Target, an SCP2 domain-containing protein from Deferribacterales: MENILNEAIQNYKGMSEKTTIYFIVDESIKKTVVADLDKLEVHDGKTVDNADCVCKISSNLFKKIWYENYKPGMKEIFSGELKTNNPEILQNFLKACGK

Starting binder, a nanobody (VHH): ELQLVESGGGLVQAGGSLTVSCAASGSLLSDYVVGWSRQAPGKERELVAEILAWGGTRYADTVKGRFTISRDNAKNTLYLQMNSLKPEDTAMYYCAATFWWWVEGWQRIYWGQGTQVTVSG

Predicted complex (target, then binder):
Amino acid sequence: MENILNEAIQNYKGMSEKTTIYFIVDESIKKTVVADLDKLEVHDGKTVDNADCVCKISSNLFKKIWYENYKPGMKEIFSGELKTNNPEILQNFLKACGK
Amino acid sequence: ELQLVESGGGLVQAGGSLTVSCAASGSLLSDYVVGWSRQAPGKERELVAEILAWGGTRYADTVKGRFTISRDNAKNTLYLQMNSLKPEDTAMYYCAATFWWWVEGWQRIYWGQGTQVTVSG
């Protein structure tokens, strides 16, 4: 997980507006990502009350998406391996990180 | 609530082609991850084609290169084009959809009633 977030900080190309994403990885690792226009900040835990996107994901699926260009389908969504309230924001964030 | 109705099944000779359709109502199909499953007599239901999150498609190895899934959001309809059909493709074909996020943390798959495809040799 830390390797992915370090890569995200280094590769982040910006988004059209300041965006907050709250990640819950493996139901235990909690990170708040603040994607500003030209920089990315990663904070431990929940640091905002109403993130623009909440993403609950397994670390295995996150690694597959990040490193293998894997796209989740019905199996991953139905099993709960990926849950998000804003898949468009999540997709835009991944694109902003070169993924 | 989302409702799915399949159509277009029938009898076709081996080597032939057939398109099945899934008309959605009650909700926009574009808000769902969608796919086609099939169940042959005495077999378990098998996912054969799906449209992935953020686009792209994935197919079971048994149909790859022969089947094509597509979605027409303006018509709220999902399609499965089946080419080079084999007797082994004989099955009831079901449209399936699942929602991205559960308000109460509960997940559900929506299924249609199925449409029968029979491939004779």
């Amino acid at each position: 997980m830390e390797n992915i977030l370090n890569e995200a900080i280094q590769n982040y190309k910006g988004m059209s507006e300041k965006t907050t994403i709250y990640f819950i990885v493996d139901e235990s690792i909690k990170k708040t990502v603040v994607a500003d226009l030209d920089k990315l900040e990663v904070h431990d835990g929940k640091t905002v009350d109403n993130a623009d996107c909440v993403c609950k994901i397994s670390s295995n699926l996150f690694k597959k998406i990040w490193y293998e260009n894997y796209k989740p389908g019905m199996k991953e969504i139905f099993s709960g391996e990926l849950k998000t309230n804003n898949p468009e924001i999540l997709q835009n964030f991944l694109k902003a990180c070169g993924k | 609530e989302l409702q799915l109705v399949e159509s277009g099944g029938g009898l076709v000779q081996a080597g032939g082609s057939l398109t099945v359709s899934c008309a959605a109502s009650g909700s926009l199909l574009s808000d769902y991850v969608v796919g086609w499953s099939r169940q042959a007599p005495g077999k378990e239901r098998e996912l054969v084609a799906e449209i992935l999150a953020w686009g792209g498609t994935r197919y079971a190895d048994t149909v790859k290169g022969r089947f094509t899934i597509s979605r027409d959001n303006a018509k709220n309809t999902l399609y499965l084009q089946m080419n080079s059909l084999k007797p082994e493709d004989t099955a009831m074909y079901y449209c399936a959809a699942t929602f991205w996020w559960w308000v109460e943390g509960w997940q559900r798959i929506y299924w249609g009633q199925g449409t029968q495809v029979t491939v004779s040799g």

The site combined the target's Tyr70–Gly73 loop, hydrophobic helix residues such as Met74, Ile77, Phe78, Pro87 and Leu90, and neighbouring strands. The nanobody met it with all three CDRs. Numbering runs sequentially along each chain and follows no antibody scheme. All structures and binding effects here were predicted, not measured. Each mutant was built from, and compared with, the best design so far, called the reference.

The first mutant, W54F/W100A, changed two tryptophans. Trp54 in CDR2 had lain against target Pro72, Leu90, Gln91 and Leu94 and hydrogen-bonded to the Pro87 backbone, while Trp100 in CDR3 had touched target Ile77 and Pro87. It ranked far lower than the start. No reliable pose emerged, and the effects of the two mutations could not be separated.

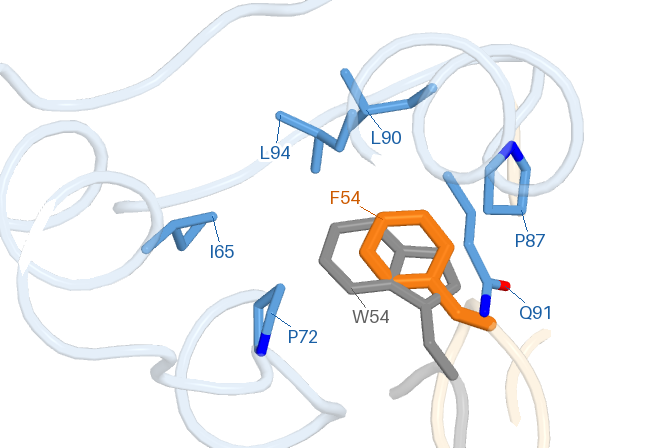
W54F, with the old side chain gray, the new one orange, and target residues including Pro72, Leu90 and Leu94 blue. These views use one predicted model apiece and draw its polar contacts as dashes; only those that persist from model to model count as bonds in the text.

W100L/I109W paired a leucine at position 100 with a change to CDR3's Ile109, which had rested on target Phe78. The pair ranked lower. Its placement was uncertain, leaving lost contact at 100 and crowding at 109 both plausible.

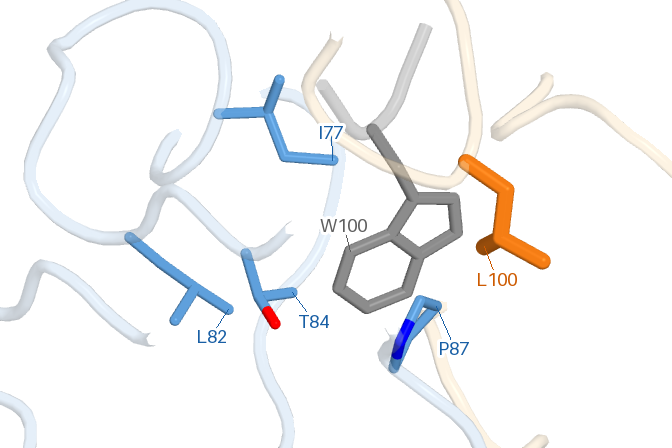
W100L beside target Ile77, Leu82, Thr84 and Pro87.

W100V/Q107S replaced the same tryptophan along with Gln107, which had only grazed target Ile77, Phe78 and Lys83. This mutant ranked far lower, with no dependable structure to explain why.

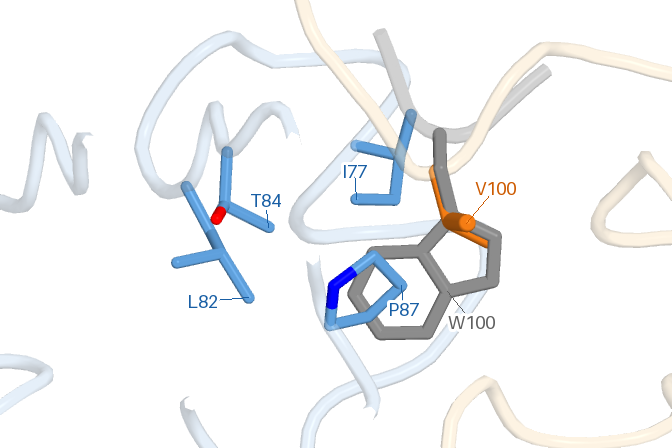
W100V near target Ile77, Leu82, Thr84 and Pro87.

A53L/T98V altered Ala53, which had touched target Pro72 and shared a backbone hydrogen bond with it, and Thr98, which had sat against target Met74 and Ile77. It ranked higher and became the reference. Leu53 kept both interactions, and Val98 added target Phe78. Elsewhere, binder Arg58 lost its hydrogen bond to target Tyr70 and its salt bridge with Glu76, and binder Ala96 left target Met74. Trading threonine's hydroxyl for a methyl probably suited this nonpolar patch, although neither mutation was tested alone.

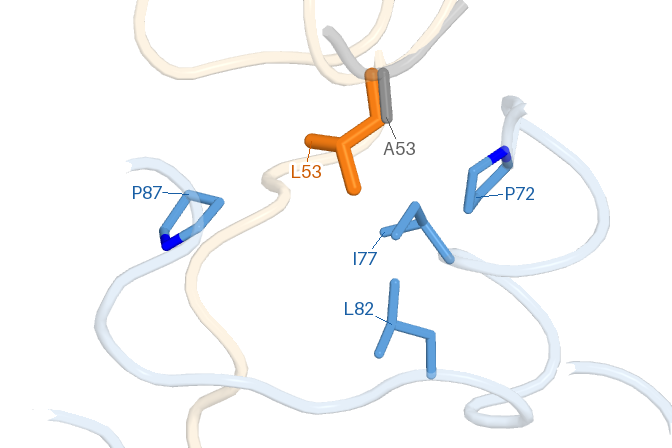
A53L beside target Pro72, Ile77, Leu82 and Pro87.

R58G removed a CDR2 side chain that, in the new reference, leaned on target Tyr70 and hydrogen-bonded to the Lys71 backbone. The result ranked lower. Glycine made no lasting contact, and binder Trp101 lost target Pro87. The arginine's reach to the target loop seemed to matter.

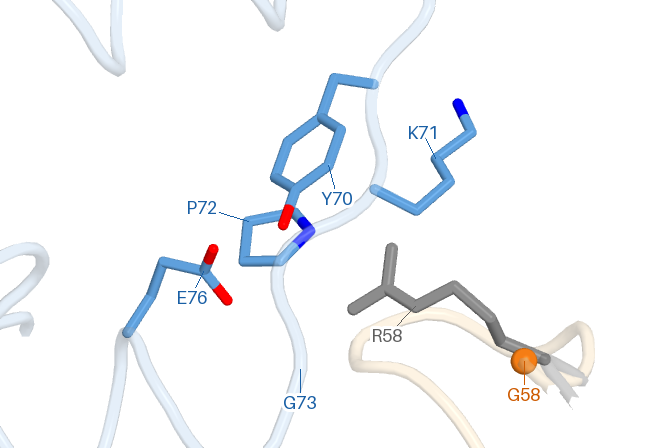
R58G with target Tyr70, Lys71 and Glu76.

L53I/R108V changed the leucine on target Pro72 and a CDR3 arginine that had just brushed target Phe78. The ranking hardly moved, so the reference stayed. Ile53 kept the backbone bond and added target Ile77 and Pro87, while Val108 had no stable partner. Binder Arg58 regained its bonds to target Tyr70 and Glu76, and CDR3 contacts shifted, but the additions brought no net benefit.

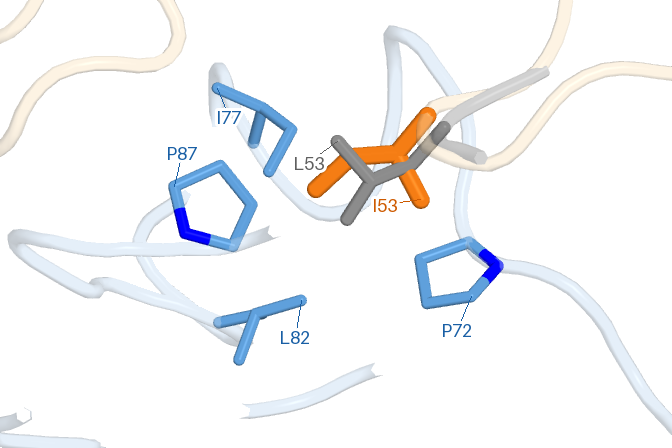
L53I among target Pro72, Ile77, Leu82 and Pro87.

L53P/F99Y replaced Leu53, backbone-bonded to target Pro72, and Phe99, in marginal contact with target Ile77. It ranked far below the reference and could not be placed with confidence. Proline lacks a backbone NH and restricts loop shape, so it may have disrupted the pairing with Pro72.

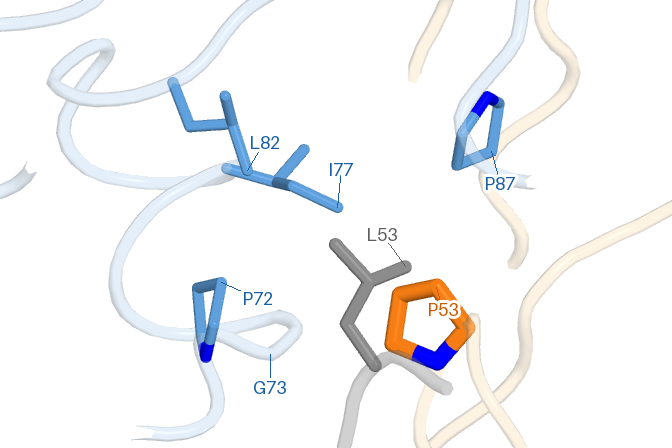
L53P near target Pro72, Gly73 and Ile77.

R58N put a shorter polar residue where arginine had met target Tyr70 and Lys71. This ranked lower. Asn58 held no steady contact, and binder Trp101 again lost target Pro87, although binder Glu50 gained packing against target Met74. Polarity alone apparently could not replace arginine's length and charge.

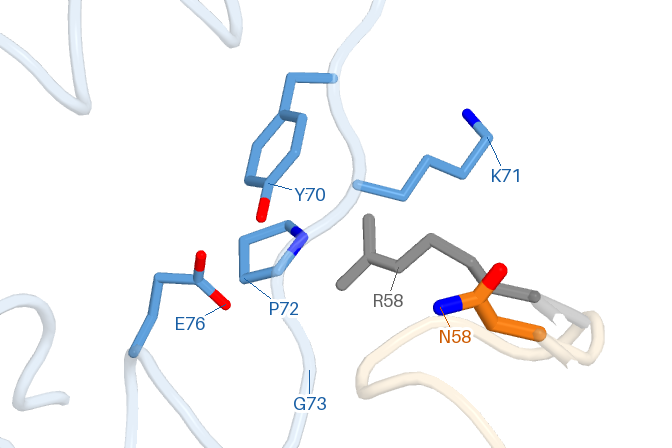
R58N with target Tyr70, Lys71 and Glu76.

In L52W/W54V, the mutations fell on Leu52, which had touched target Lys71, and Trp54, lodged between target Pro72 and the Leu90 helix. The mutant ranked far lower and gave no trustworthy pose. Added bulk at 52, lost bulk at 54, or both could have been responsible.

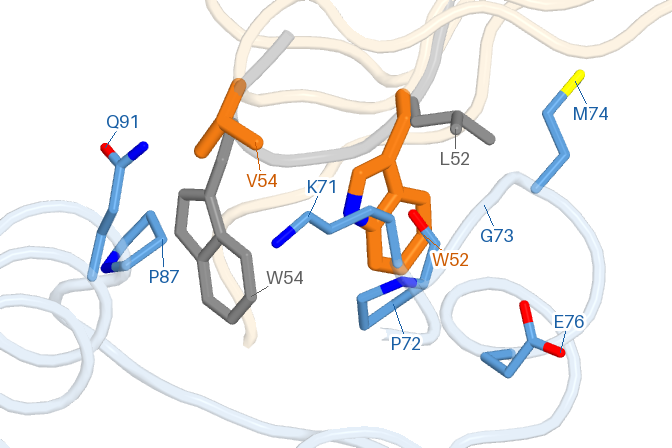
L52W/W54V laid onto the earlier design's pose, with target Lys71, Pro72, Pro87 and Gln91.

F99Y by itself added a hydroxyl to the ring that had grazed target Ile77. It ranked level with the reference and was not kept. Tyr99 remained just as peripheral, which pointed to proline as the likely problem in L53P/F99Y.

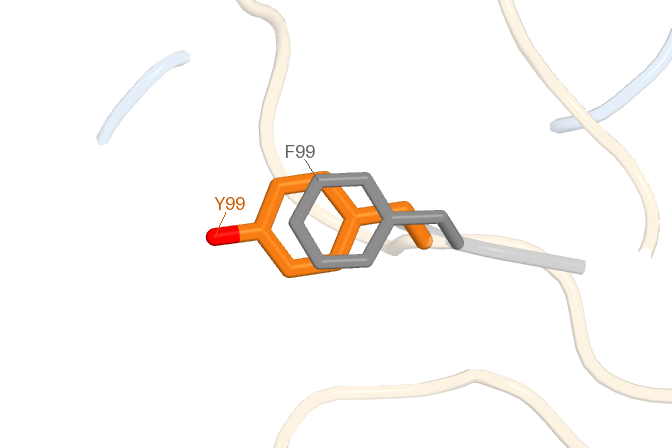
F99Y, with no target residue close enough to draw.

W54Y offered a different aromatic ring where tryptophan had contacted target Pro72, Leu90, Gln91 and Leu94. Tyrosine ranked far lower, and its pose was unresolved. Its hydroxyl may have been poorly placed for these largely nonpolar surroundings.

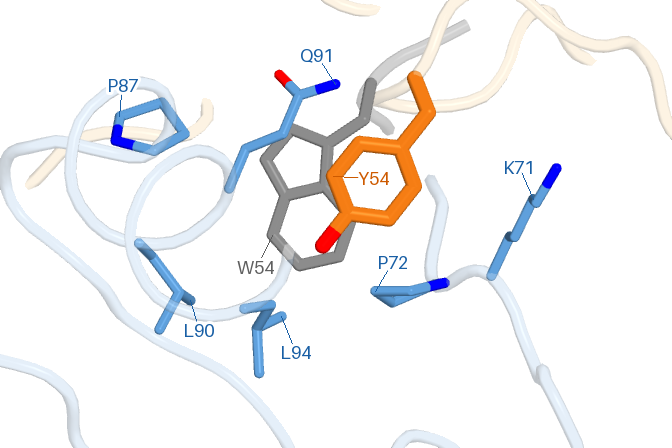
W54Y among target Pro72, Pro87, Leu90 and Leu94.

W54I exchanged the same indole, with its hydrogen bond to target Pro87, for a branched aliphatic group. This mutant also ranked far lower. No reliable complex was obtained, but hydrophobicity alone appeared insufficient here.

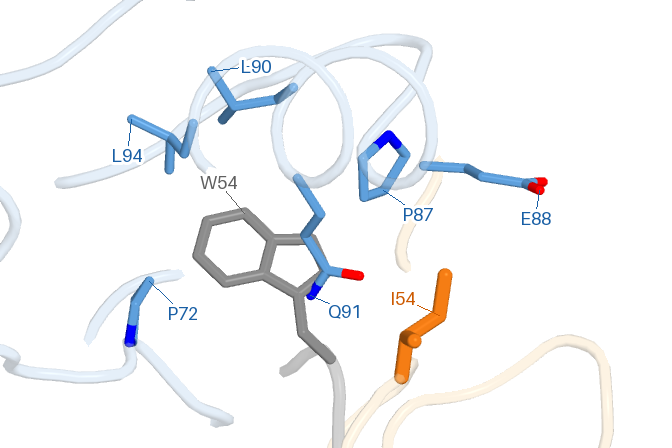
W54I among target Pro72, Pro87, Gln91 and Leu94.

E50L/L53I changed Glu50, which had hydrogen-bonded to the backbone of target Met74, and Leu53, on target Pro72. Together they ranked far lower, without a convincing pose. Because Ile53 had been tolerated in another pair, suspicion fell on Leu50, whose side chain cannot accept a hydrogen bond.

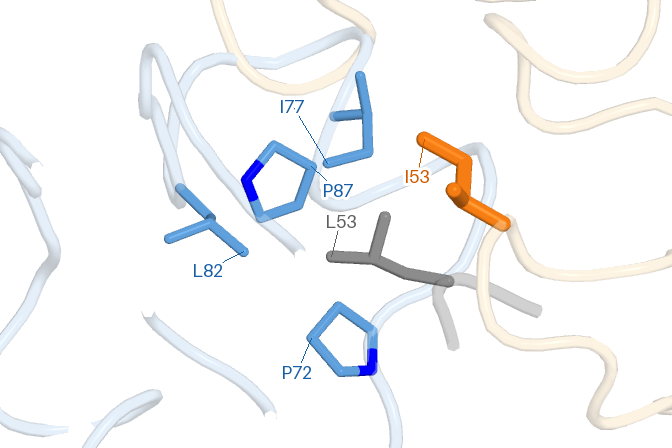
L53I laid onto the earlier design's pose, near target Pro72, Ile77 and Pro87.

V33F enlarged a CDR1 residue that had fitted against target Gly73 and Met74. It ranked far lower. Phe33 touched target Ile77 instead, while binder Arg58 traded packing on target Tyr70 for bonds to Tyr70 and Glu76. The ring was probably too large for the valine's space.

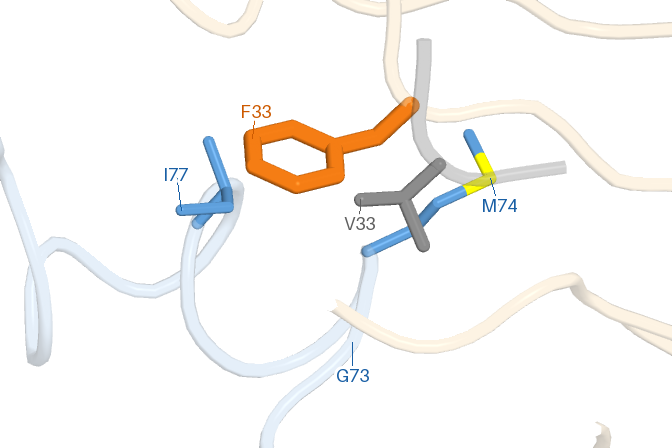
V33F beside target Gly73, Met74 and Ile77.

W54F/W100V replaced Trp54, between target Pro72 and the Leu90 helix, and Trp100, which in this reference lay on target Pro87. The mutant ranked about the same and was not carried forward. Phe54 kept the packing partners, added packing on target Pro87 in place of the hydrogen bond, and made a backbone hydrogen bond to target Gln91. Val100 still touched Pro87, and the Arg58 bonds and Ala96 contact that the binder had lost with A53L/T98V returned. A nonpolar aromatic ring thus seemed workable at 54 in this background.

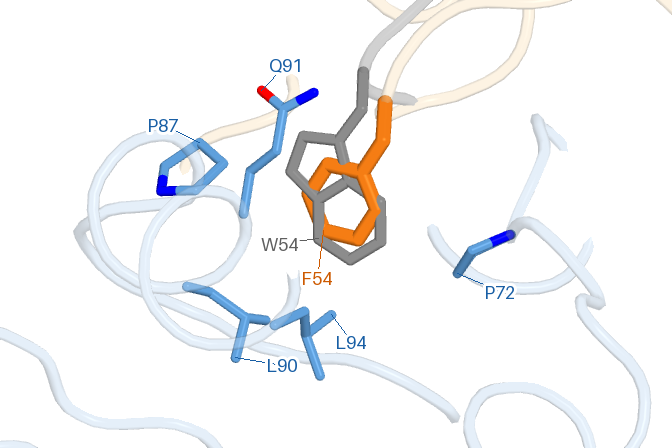
W54F among target Pro72, Pro87, Leu90, Gln91 and Leu94.

W54T placed a small polar residue where the indole had reached target Leu90 and Leu94. Threonine ranked far lower and yielded no credible pose. It presumably left much of that space unfilled.

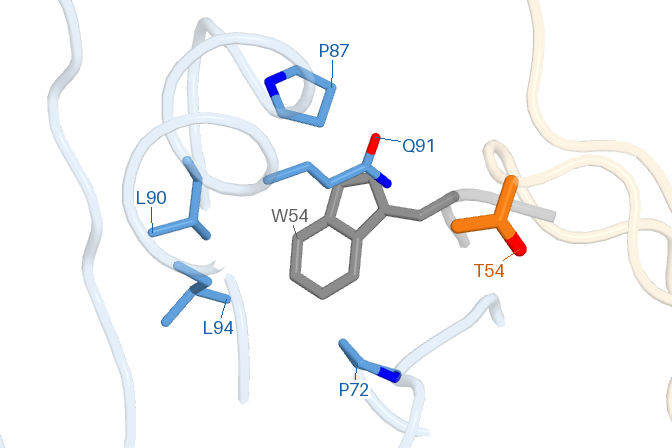
W54T with target Pro72, Pro87, Leu90 and Leu94.

W100V alone shortened the side chain resting on target Pro87. It ranked higher and became the reference. Val100 held that contact, binder Arg58 recovered its bonds to target Tyr70 and Glu76, and binder Ala96 returned to target Met74. The smaller residue may have let the loops settle better. By comparison, Phe54 appeared to have cancelled this gain in W54F/W100V, and the poor showing of W100V/Q107S probably reflected Ser107 or the earlier background.

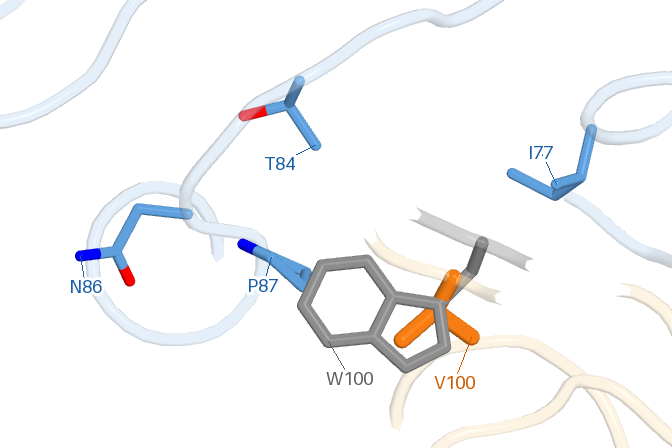
W100V near target Ile77, Thr84, Asn86 and Pro87.

W101K/W102N changed adjacent CDR3 tryptophans. Trp101 had covered target Asn85, Asn86 and Pro87, while Trp102 had lain on target Lys56, Lys83 and Thr84, pairing backbones with Thr84. This mutant ranked higher and was kept. Lys101 retained target Asn85 and Pro87, whereas Asn102 only skimmed Lys83 and Thr84. Binder Val103 gained target Lys56 and Thr84, and binder Val33 exchanged target Gly73 for Ile77. Polar side chains plausibly suited this polar edge, though neither mutation could be credited separately.

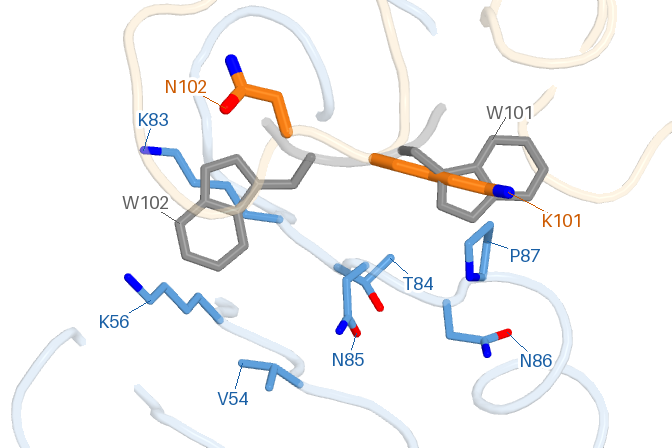
W101K/W102N with target Lys56, Lys83, Thr84, Asn85 and Pro87.

The best design overall carried A53L/T98V/W100V/W101K/W102N, ranked far higher than the start, and had a confidently predicted interface: ELQLVESGGGLVQAGGSLTVSCAASGSLLSDYVVGWSRQAPGKERELVAEILLWGGTRYADTVKGRFTISRDNAKNTLYLQMNSLKPEDTAMYYCAAVFVKNVEGWQRIYWGQGTQVTVSG

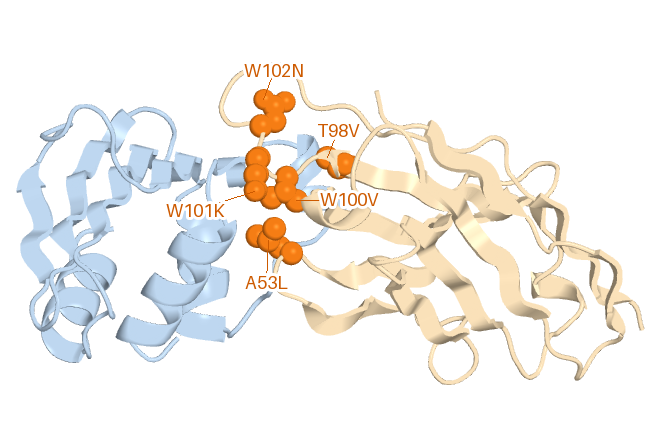
The whole final complex, with the target pale blue, the binder pale orange, and side chains that differ from the start as orange spheres.

For this target, the predictions favored a binder anchored by CDR2. Position 54 did best with tryptophan, which spanned target Pro72, Leu90 and Leu94 and bonded to the Pro87 backbone. Phenylalanine was the only substitute tolerated, and only in one combination. Around it, the models preferred Glu50 bonding to the backbone of target Met74, leucine or isoleucine at 53 pairing with target Pro72, and Arg58 reaching target Tyr70, Lys71 and Glu76.

Against target Met74, Ile77, Phe78 and Pro87, the predictions favored compact hydrophobic residues, namely binder Val33, Val98, Val100 and Ile109, with Gln107 bonding to the backbone of target Ile77. At the polar edge they preferred the binder's Lys101 and Asn102 to a pair of tryptophans, and binder Glu104 formed a salt bridge with target Lys56. They argued against bulk at binder position 33, tyrosine or a nonaromatic residue at 54, and a short residue at 58. Less certainly, since the evidence came from paired mutations, they also argued against proline at 53 and leucine at 50.